# Editing a nanobody against a sheet face of acyl-CoA thioesterase

This site on an acyl-CoA thioesterase from Pseudomonadota poses a mixed chemical problem. Its strands and loops set nonpolar side chains among hydroxyls, charges and exposed backbone, so a binder must cover greasy surface without stranding polar groups. Every structure and outcome here is computed rather than measured in an assay.

Target sequence: MHHLLNGVVHPWLCDMMGHFTTRHYMAMFDDASYQLMAEAVGWDRNDPQWQGRGWADVRHEIEYVGELRAGDLLTVSGGIKTIGNSSLTISFVMTNKLTGQLAATMTSKSVYFDLDARRATPITELMRERMQGYLID

Starting nanobody sequence: QVQLAESGGGLVQPGGSLRLSCSASGGKFSPEYAGWYRQAPGKQRELVASIVSTSDDITNYADSVKGRFTISRDNVEKRVYLEMNNLKPEDTAVYYCNAYLSGKLYWGQGTQVTVSS

Modelled complex:
Amino acid sequence: MHHLLNGVVHPWLCDMMGHFTTRHYMAMFDDASYQLMAEAVGWDRNDPQWQGRGWADVRHEIEYVGELRAGDLLTVSGGIKTIGNSSLTISFVMTNKLTGQLAATMTSKSVYFDLDARRATPITELMRERMQGYLID
Amino acid sequence: QVQLAESGGGLVQPGGSLRLSCSASGGKFSPEYAGWYRQAPGKQRELVASIVSTSDDITNYADSVKGRFTISRDNVEKRVYLEMNNLKPEDTAVYYCNAYLSGKLYWGQGTQVTVSS
Repeated sequence: MHHLLNGVVHPWLCDMMGHFTTRHYMAMFDDASYQLMAEAVGWDRNDPQWQGRGWADVRHEIEYVGELRAGDLLTVSGGIKTIGNSSLTISFVMTNKLTGQLAATMTSKSVYFDLDARRATPITELMRERMQGYLID
Repeated sequence: QVQLAESGGGLVQPGGSLRLSCSASGGKFSPEYAGWYRQAPGKQRELVASIVSTSDDITNYADSVKGRFTISRDNVEKRVYLEMNNLKPEDTAVYYCNAYLSGKLYWGQGTQVTVSS
């Protein structure tokens, strides 16, 4: 897995009991997924190679394991589990940075998309080669 | 279907050492996260050590065990280890392995560690 994100559990991300809320767990995982795509495939909205291309999230599976509280630090690590014909399955781990306590996990599935045709499109061999450094097994 | 198994527990004198091992049924064990927890009688289960499997491995330890315990992984042996040195009576507990593996979290059944003179 690769380190993707450091985060701070600010008080305004918490409920009235001081617990990090589920919407913000998902927000951190979403930010980490963007970081992974930028690193693994060079995803950049300004790069012409990606014009007319996108990624559609089709499934997230999140398990909330441990709570985080206001003032905690967190990390998210991730890696690619499976490269399908047009899809990626990605695994993420969120931990409390100072204690190592497992806070949450996510498995996601995303589909490589032709935005003009509005359908899935095959992941290219160049993308697959670049993604090899991010495969976990 | 997958089950974790701990081994290496037992009775040891204060100052002694033990090495705990965690493995999975089905042969393949390369967890994205693993943790060692312990629970003493009448106490809450507490995290002792954790490892996130990166190129440099990200490890964490409870303050009570820093410098005495070491978590590691071995991709050849398909195991996660907890090396426990300079054991103290307060380390007496049931030790549990926890792992995130193949999109799921698993717990072992636990192994007893007893430190007594």

Numbering is sequential along each chain, with no antibody scheme. Initially, the binder's CDR1 reaches target Met1, Leu102 and Asp137, CDR2 and the framework meet the loop around target Gly100, and CDR3 lies over target Val93 and Thr105. Each step edits the running best, beginning with this nanobody.

## Step 1: Ser30Met and Glu32Tyr

In CDR1, Ser30 rests against target Asp137, and Glu32 against target Met1 and Ile136. Predicted binding is greatly reduced, and both edits are dropped. Met30 finds no stable partner, Tyr32 adds target Ser91, and binder Lys28 loses its salt bridge to target Asp137. That loss may outweigh new hydrogen bonds from CDR3.

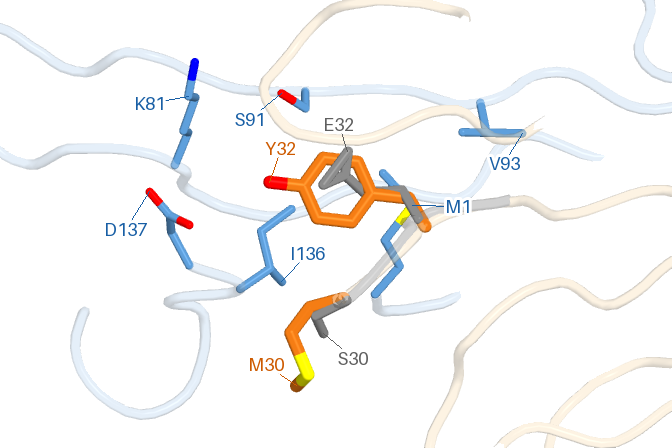
Glu32Tyr and Ser30Met, with old side chains in gray, new ones in orange, and target residues including Met1, Ser91, Ile136 and Asp137 in blue. Only one of the repeated predictions is pictured each time, with dashes for its possible hydrogen bonds; the text goes by what most predictions agree on, which may be fewer bonds.

## Step 2: Ser30Glu and Glu32Leu

The same serine, beside target Asp137, becomes acidic, while the glutamate on target Met1 and Ile136 becomes nonpolar. The pair is expected to hurt and is discarded. Leu32 adds target Ser91 and Val93, but Glu30 only grazes Asp137, and binder Lys28 again loses its salt bridge. Repulsion between the neighboring acids may contribute.

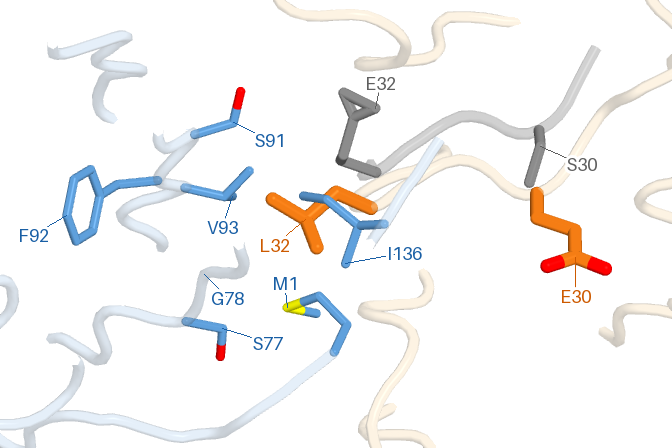
Glu32Leu and Ser30Glu with target residues including Met1, Ser91, Val93 and Ile136.

## Step 3: Ser55Lys and Ser102Asp

Ser55 in CDR2 brushes target Met1, and Ser102 in CDR3 just reaches target Lys81. Predicted binding is improved, and both edits enter the running best. Lys55 remains peripheral, whereas Asp102 and binder Glu32 form salt bridges with target Lys81. Charge pairing is the likely reason, although neither edit is tested alone.

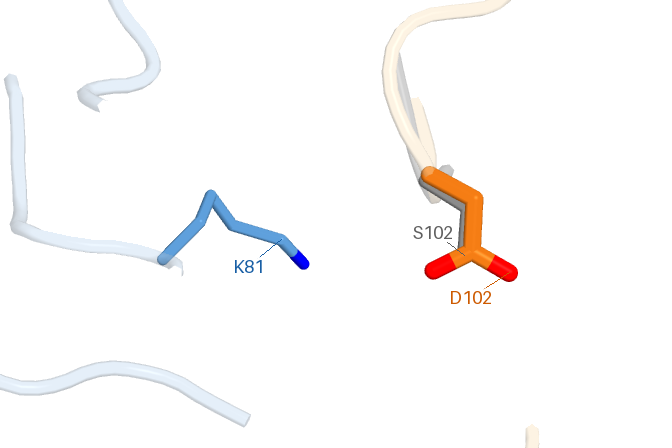
Ser102Asp with target Lys81.

## Step 4: Tyr33Trp

Tyr33 in CDR1 covers target Val93, Thr95 and Leu102 and hydrogen-bonds to the backbone of target Gly100 and Leu102. Tryptophan is predicted to stabilize the complex and is carried forward. It keeps the Gly100 bond and Leu102 packing. Binder Glu32 gains a hydrogen bond to target Ser91, while binder Tyr100 loses its bond to target Thr107. The indole may fit the loop better, though the contacts alone do not explain the gain.

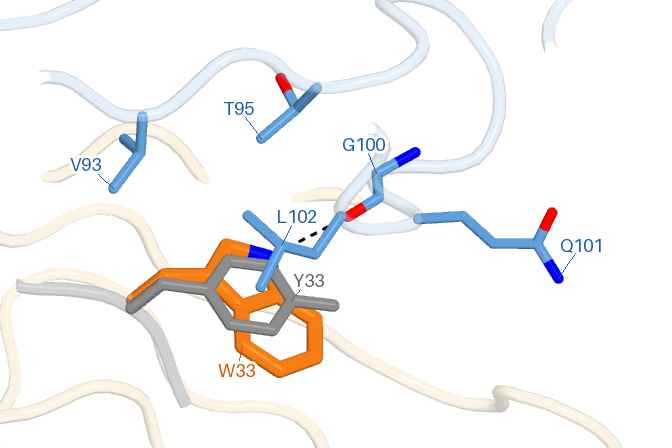
Tyr33Trp with target Val93, Thr95, Gly100, Gln101 and Leu102.

## Step 5: Ser53Asp and Tyr100Glu

Ser53 in CDR2 pairs backbone to backbone with target Met1, and Tyr100 in CDR3 lies on target Val93 and Thr105. Making both acidic sharply reduces predicted binding, so the running best stands. Asp53 preserves the backbone bond, but Glu100 loses Val93, and binder Glu32 loses its bond to target Ser91. A carboxylate probably suits this partly nonpolar patch poorly, though Asp53 may share the cost.

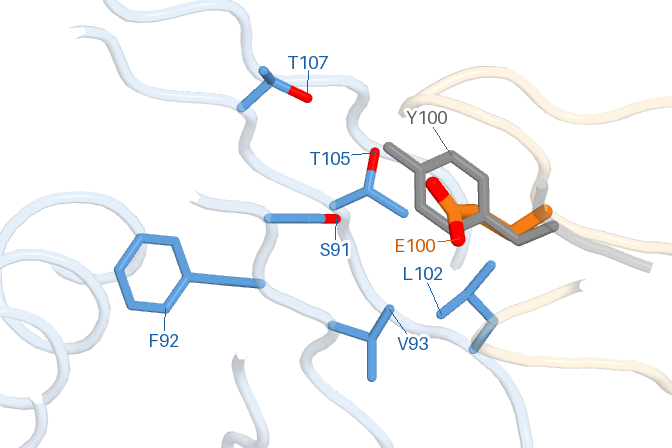
Tyr100Glu with target residues including Ser91, Val93, Thr105 and Thr107.

## Step 6: Ser53Tyr

An aromatic ring replaces the serine whose backbone bonds to target Met1. Predicted binding is essentially unchanged, and serine stays. Tyr53 makes the same bond, suggesting that this position engages the target mainly through its backbone.

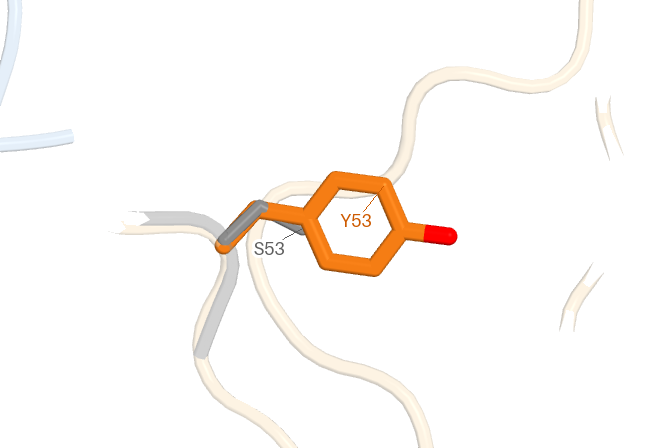
Ser53Tyr, with no target residue near enough to draw.

## Step 7: Ser30Gly and Tyr100Phe

Ser30 now only skims target Asp137, while Tyr100 covers target Val93 and Thr105. Together, the edits are predicted to destabilize the complex, and neither is kept. Gly30 and Phe100 retain those contacts, leaving the result unexplained. A more flexible CDR1 or the missing tyrosine hydroxyl could be responsible.

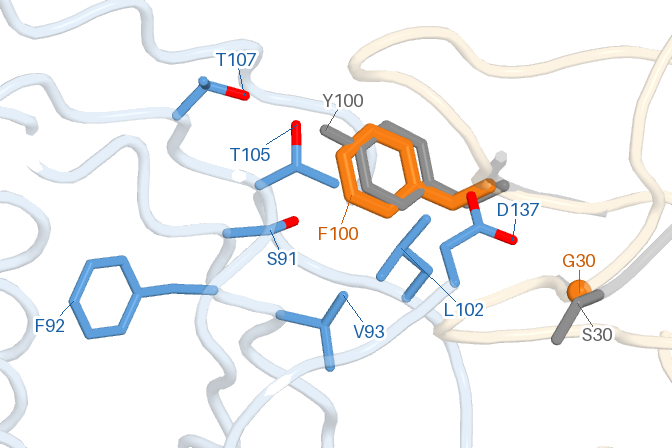
Tyr100Phe and Ser30Gly with target residues including Val93, Thr105 and Asp137.

## Step 8: Val52Asn

Val52 in CDR2 sits loosely among target Met1, Ser77, Val93 and Thr95. Asparagine is expected to hurt, so valine remains. Asn52 gains a hydrogen bond to target Ser77, which may not repay the cost of stripping water from an amide in partly nonpolar surroundings.

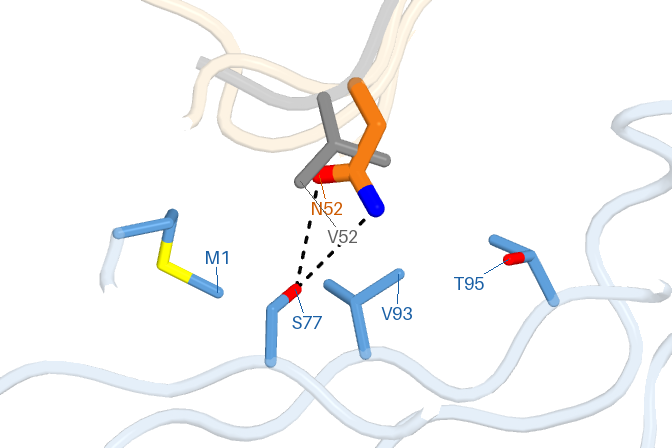
Val52Asn with target Met1, Ser77, Val93 and Thr95.

## Step 9: Ser30Ala

This edit removes the hydroxyl from Ser30, which lightly touches target Asp137. Predicted binding stays about level, and the running best is retained. Ala30 settles against Asp137, so the hydroxyl appears dispensable.

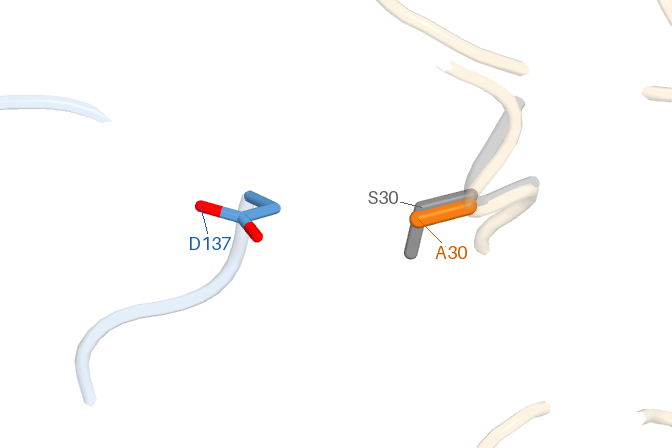
Ser30Ala with target Asp137.

## Step 10: Ser50Thr and Thr54Glu

In CDR2, Ser50 touches target Gly100 and hydrogen-bonds to its backbone, while Thr54 leans on target Met1 and His2. The pair makes little difference to predicted binding and is not adopted. Thr50 preserves the serine's contacts, and Glu54 adds target His3 and a hydrogen bond to target Ser77. Binder Glu32 loses its bond to target Ser91, so gains and losses may cancel.

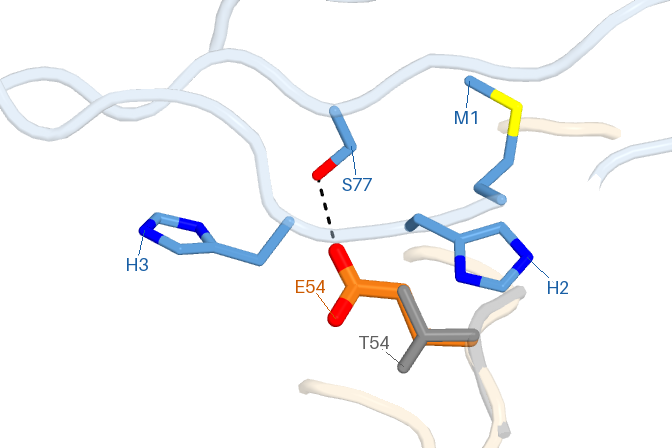
Thr54Glu with target Met1, His2, His3 and Ser77.

## Step 11: Trp33Phe and Lys55Tyr

Trp33 bonds to the backbone of target Gly100 and rests on target Leu102, while Lys55 grazes target Met1. Predicted binding is reduced, and the edits are set aside. Phe33 covers target Val93, Thr95 and Leu102 without the Gly100 bond, and Tyr55 meets target His2. Binder Ser50 also loses its packing against Gly100. A plausible cause is that a phenyl ring has no hydrogen-bond donor to offer this loop.

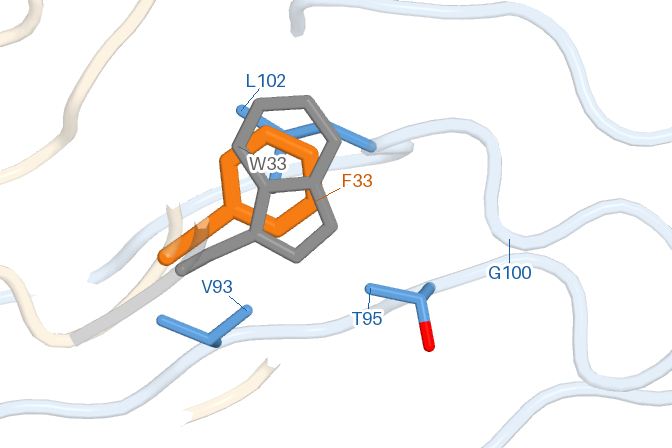
Trp33Phe with target Val93, Thr95, Gly100 and Leu102.

## Step 12: Ser53Asn and Thr54Tyr

Ser53 holds the backbone of target Met1, and Thr54 contacts target Met1 and His2. These edits are predicted to destabilize the complex strongly and are dropped. Yet Asn53 keeps the backbone bond, and Tyr54 adds packing against target His3 and a hydrogen bond to its backbone. The contacts do not account for the loss.

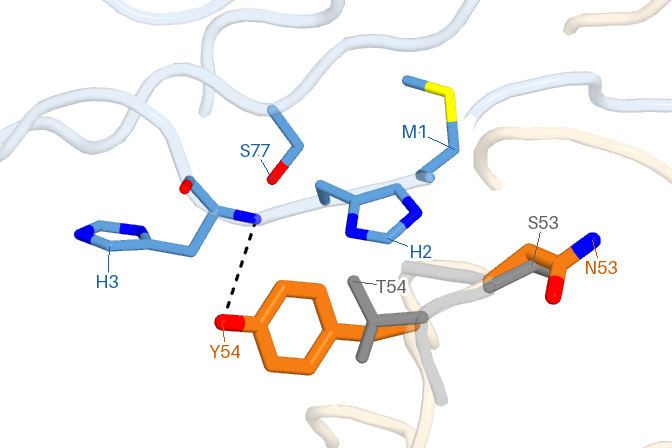
Thr54Tyr and Ser53Asn with target Met1, His2, His3 and Ser77.

## Step 13: Leu101Phe and Gly103Ser

Neither Leu101 nor Gly103, both in CDR3, has a lasting contact with the target. The combination is expected to help and becomes the running best. Phe101 still has no steady partner, while Ser103 hydrogen-bonds to target Lys81 and Thr107, and binder Glu32 loses its salt bridge to Lys81. The gain could reflect the new bonds or a change in loop shape.

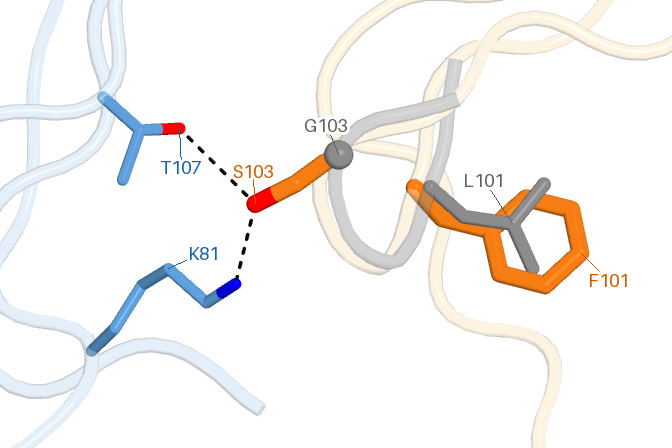
Gly103Ser and Leu101Phe with target Lys81 and Thr107.

## Step 14: Trp33Phe and Thr54Val

Trp33 engages target Gly100 and Leu102, and Thr54 sits against target Met1. With both replaced, predicted binding is reduced, so the running best holds. Val54 adds target His2, and binder Tyr100 regains its bond to target Thr107. Phe33 again spreads over target Val93 and Thr95 but forfeits the Gly100 bond. The recurrence suggests that this bond matters, although Trp33Phe is never isolated.

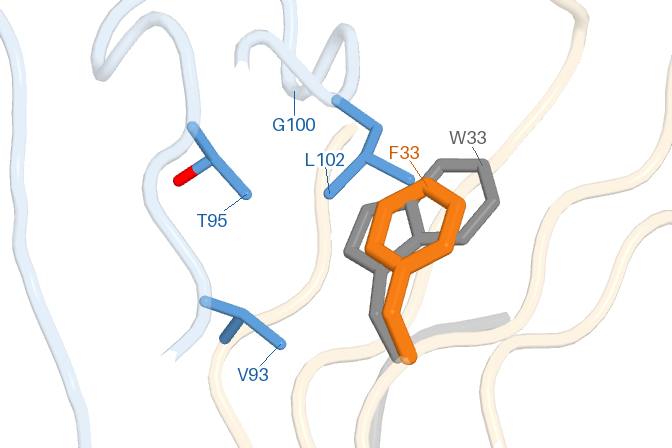
Trp33Phe beside target Val93, Thr95, Gly100 and Leu102.

## Step 15: Tyr100Thr

A short, branched side chain replaces the ring lying on target Val93 and Thr105. The edit is expected to hurt and is not kept. Thr100 only skims those residues and target Leu102, while binder Ser103 trades its bond to target Lys81 for bonds to target Ser91 and Thr105. Threonine is probably too small to cover this patch.

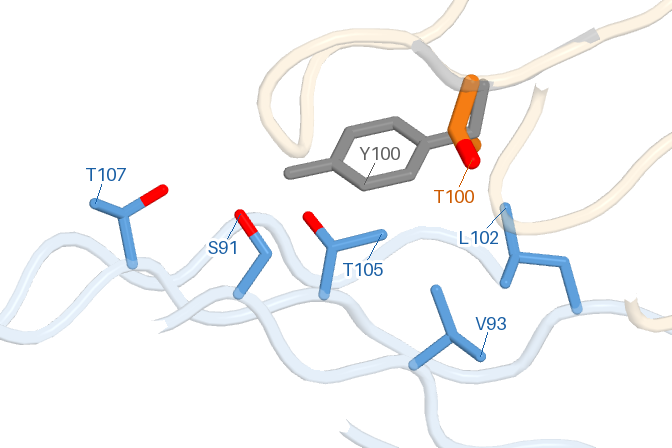
Tyr100Thr with target Ser91, Val93, Leu102, Thr105 and Thr107.

## Step 16: Ser103Gly

Ser103, hydrogen-bonded to target Lys81 and Thr107, reverts to glycine. Predicted binding is about unchanged, and serine is retained. Gly103 loses those bonds and merely brushes Thr107. This suggests that the gain in step 13 owes more to binder Phe101, perhaps through the conformation of CDR3.

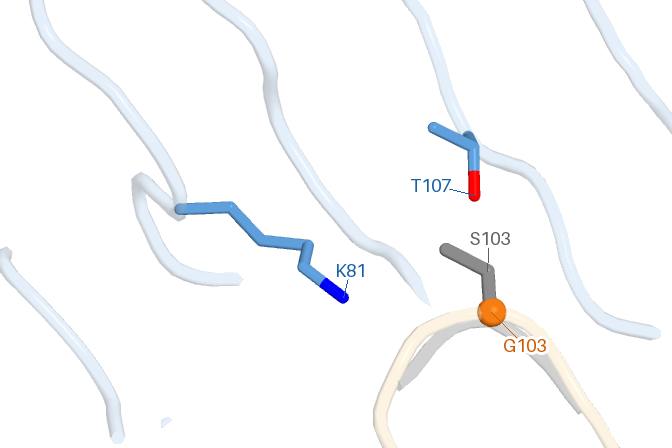
Ser103Gly with target Lys81 and Thr107.

## The combined edits: Tyr33Trp, Ser55Lys, Leu101Phe, Ser102Asp and Gly103Ser

The design from step 13 is the overall best. Its predicted binding is greatly improved over the start, and its interface is modelled with confidence.

Final sequence: QVQLAESGGGLVQPGGSLRLSCSASGGKFSPEWAGWYRQAPGKQRELVASIVSTKDDITNYADSVKGRFTISRDNVEKRVYLEMNNLKPEDTAVYYCNAYFDSKLYWGQGTQVTVSS

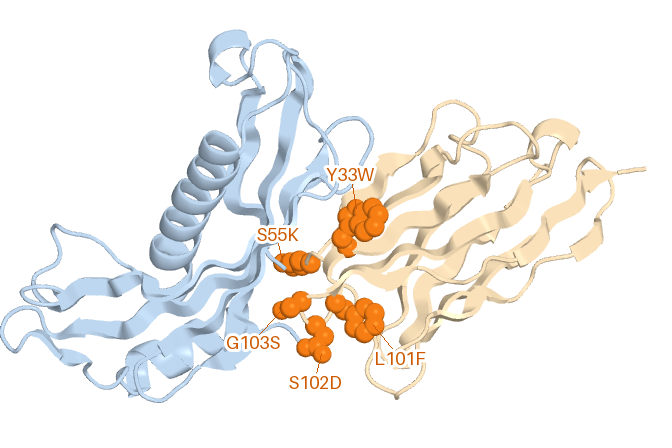
The whole final complex, with the target in pale blue, the binder in pale orange, and side chains that differ from the start as orange spheres.

## What this target wants from a binder

The predictions favor an aromatic hydrogen-bond donor at binder position 33, with tryptophan the best tried, to engage target Gly100 and Leu102. They also favor tyrosine at 100 over target Val93 and Thr105, nonpolar valine at 52, and probably an acid at 102 facing target Lys81. Phenylalanine at 101 appears to help indirectly. Binder Glu32, Leu47, Ser50, Asn60 and Leu105 and the backbone of Ser53 supply much of the remaining interface.

Alanine at binder position 30, tyrosine at 53 and glycine at 103 are each tolerated. The predictions disfavor threonine at 100 and asparagine at 52. From paired edits only, they also caution against phenylalanine at 33, glutamate or phenylalanine at 100, tyrosine at 54, and enlarging Ser30 while removing the charge of Glu32. Added hydrogen bonds are not enough on their own, since those to target Ser77 and His3 come with no gain in predicted binding.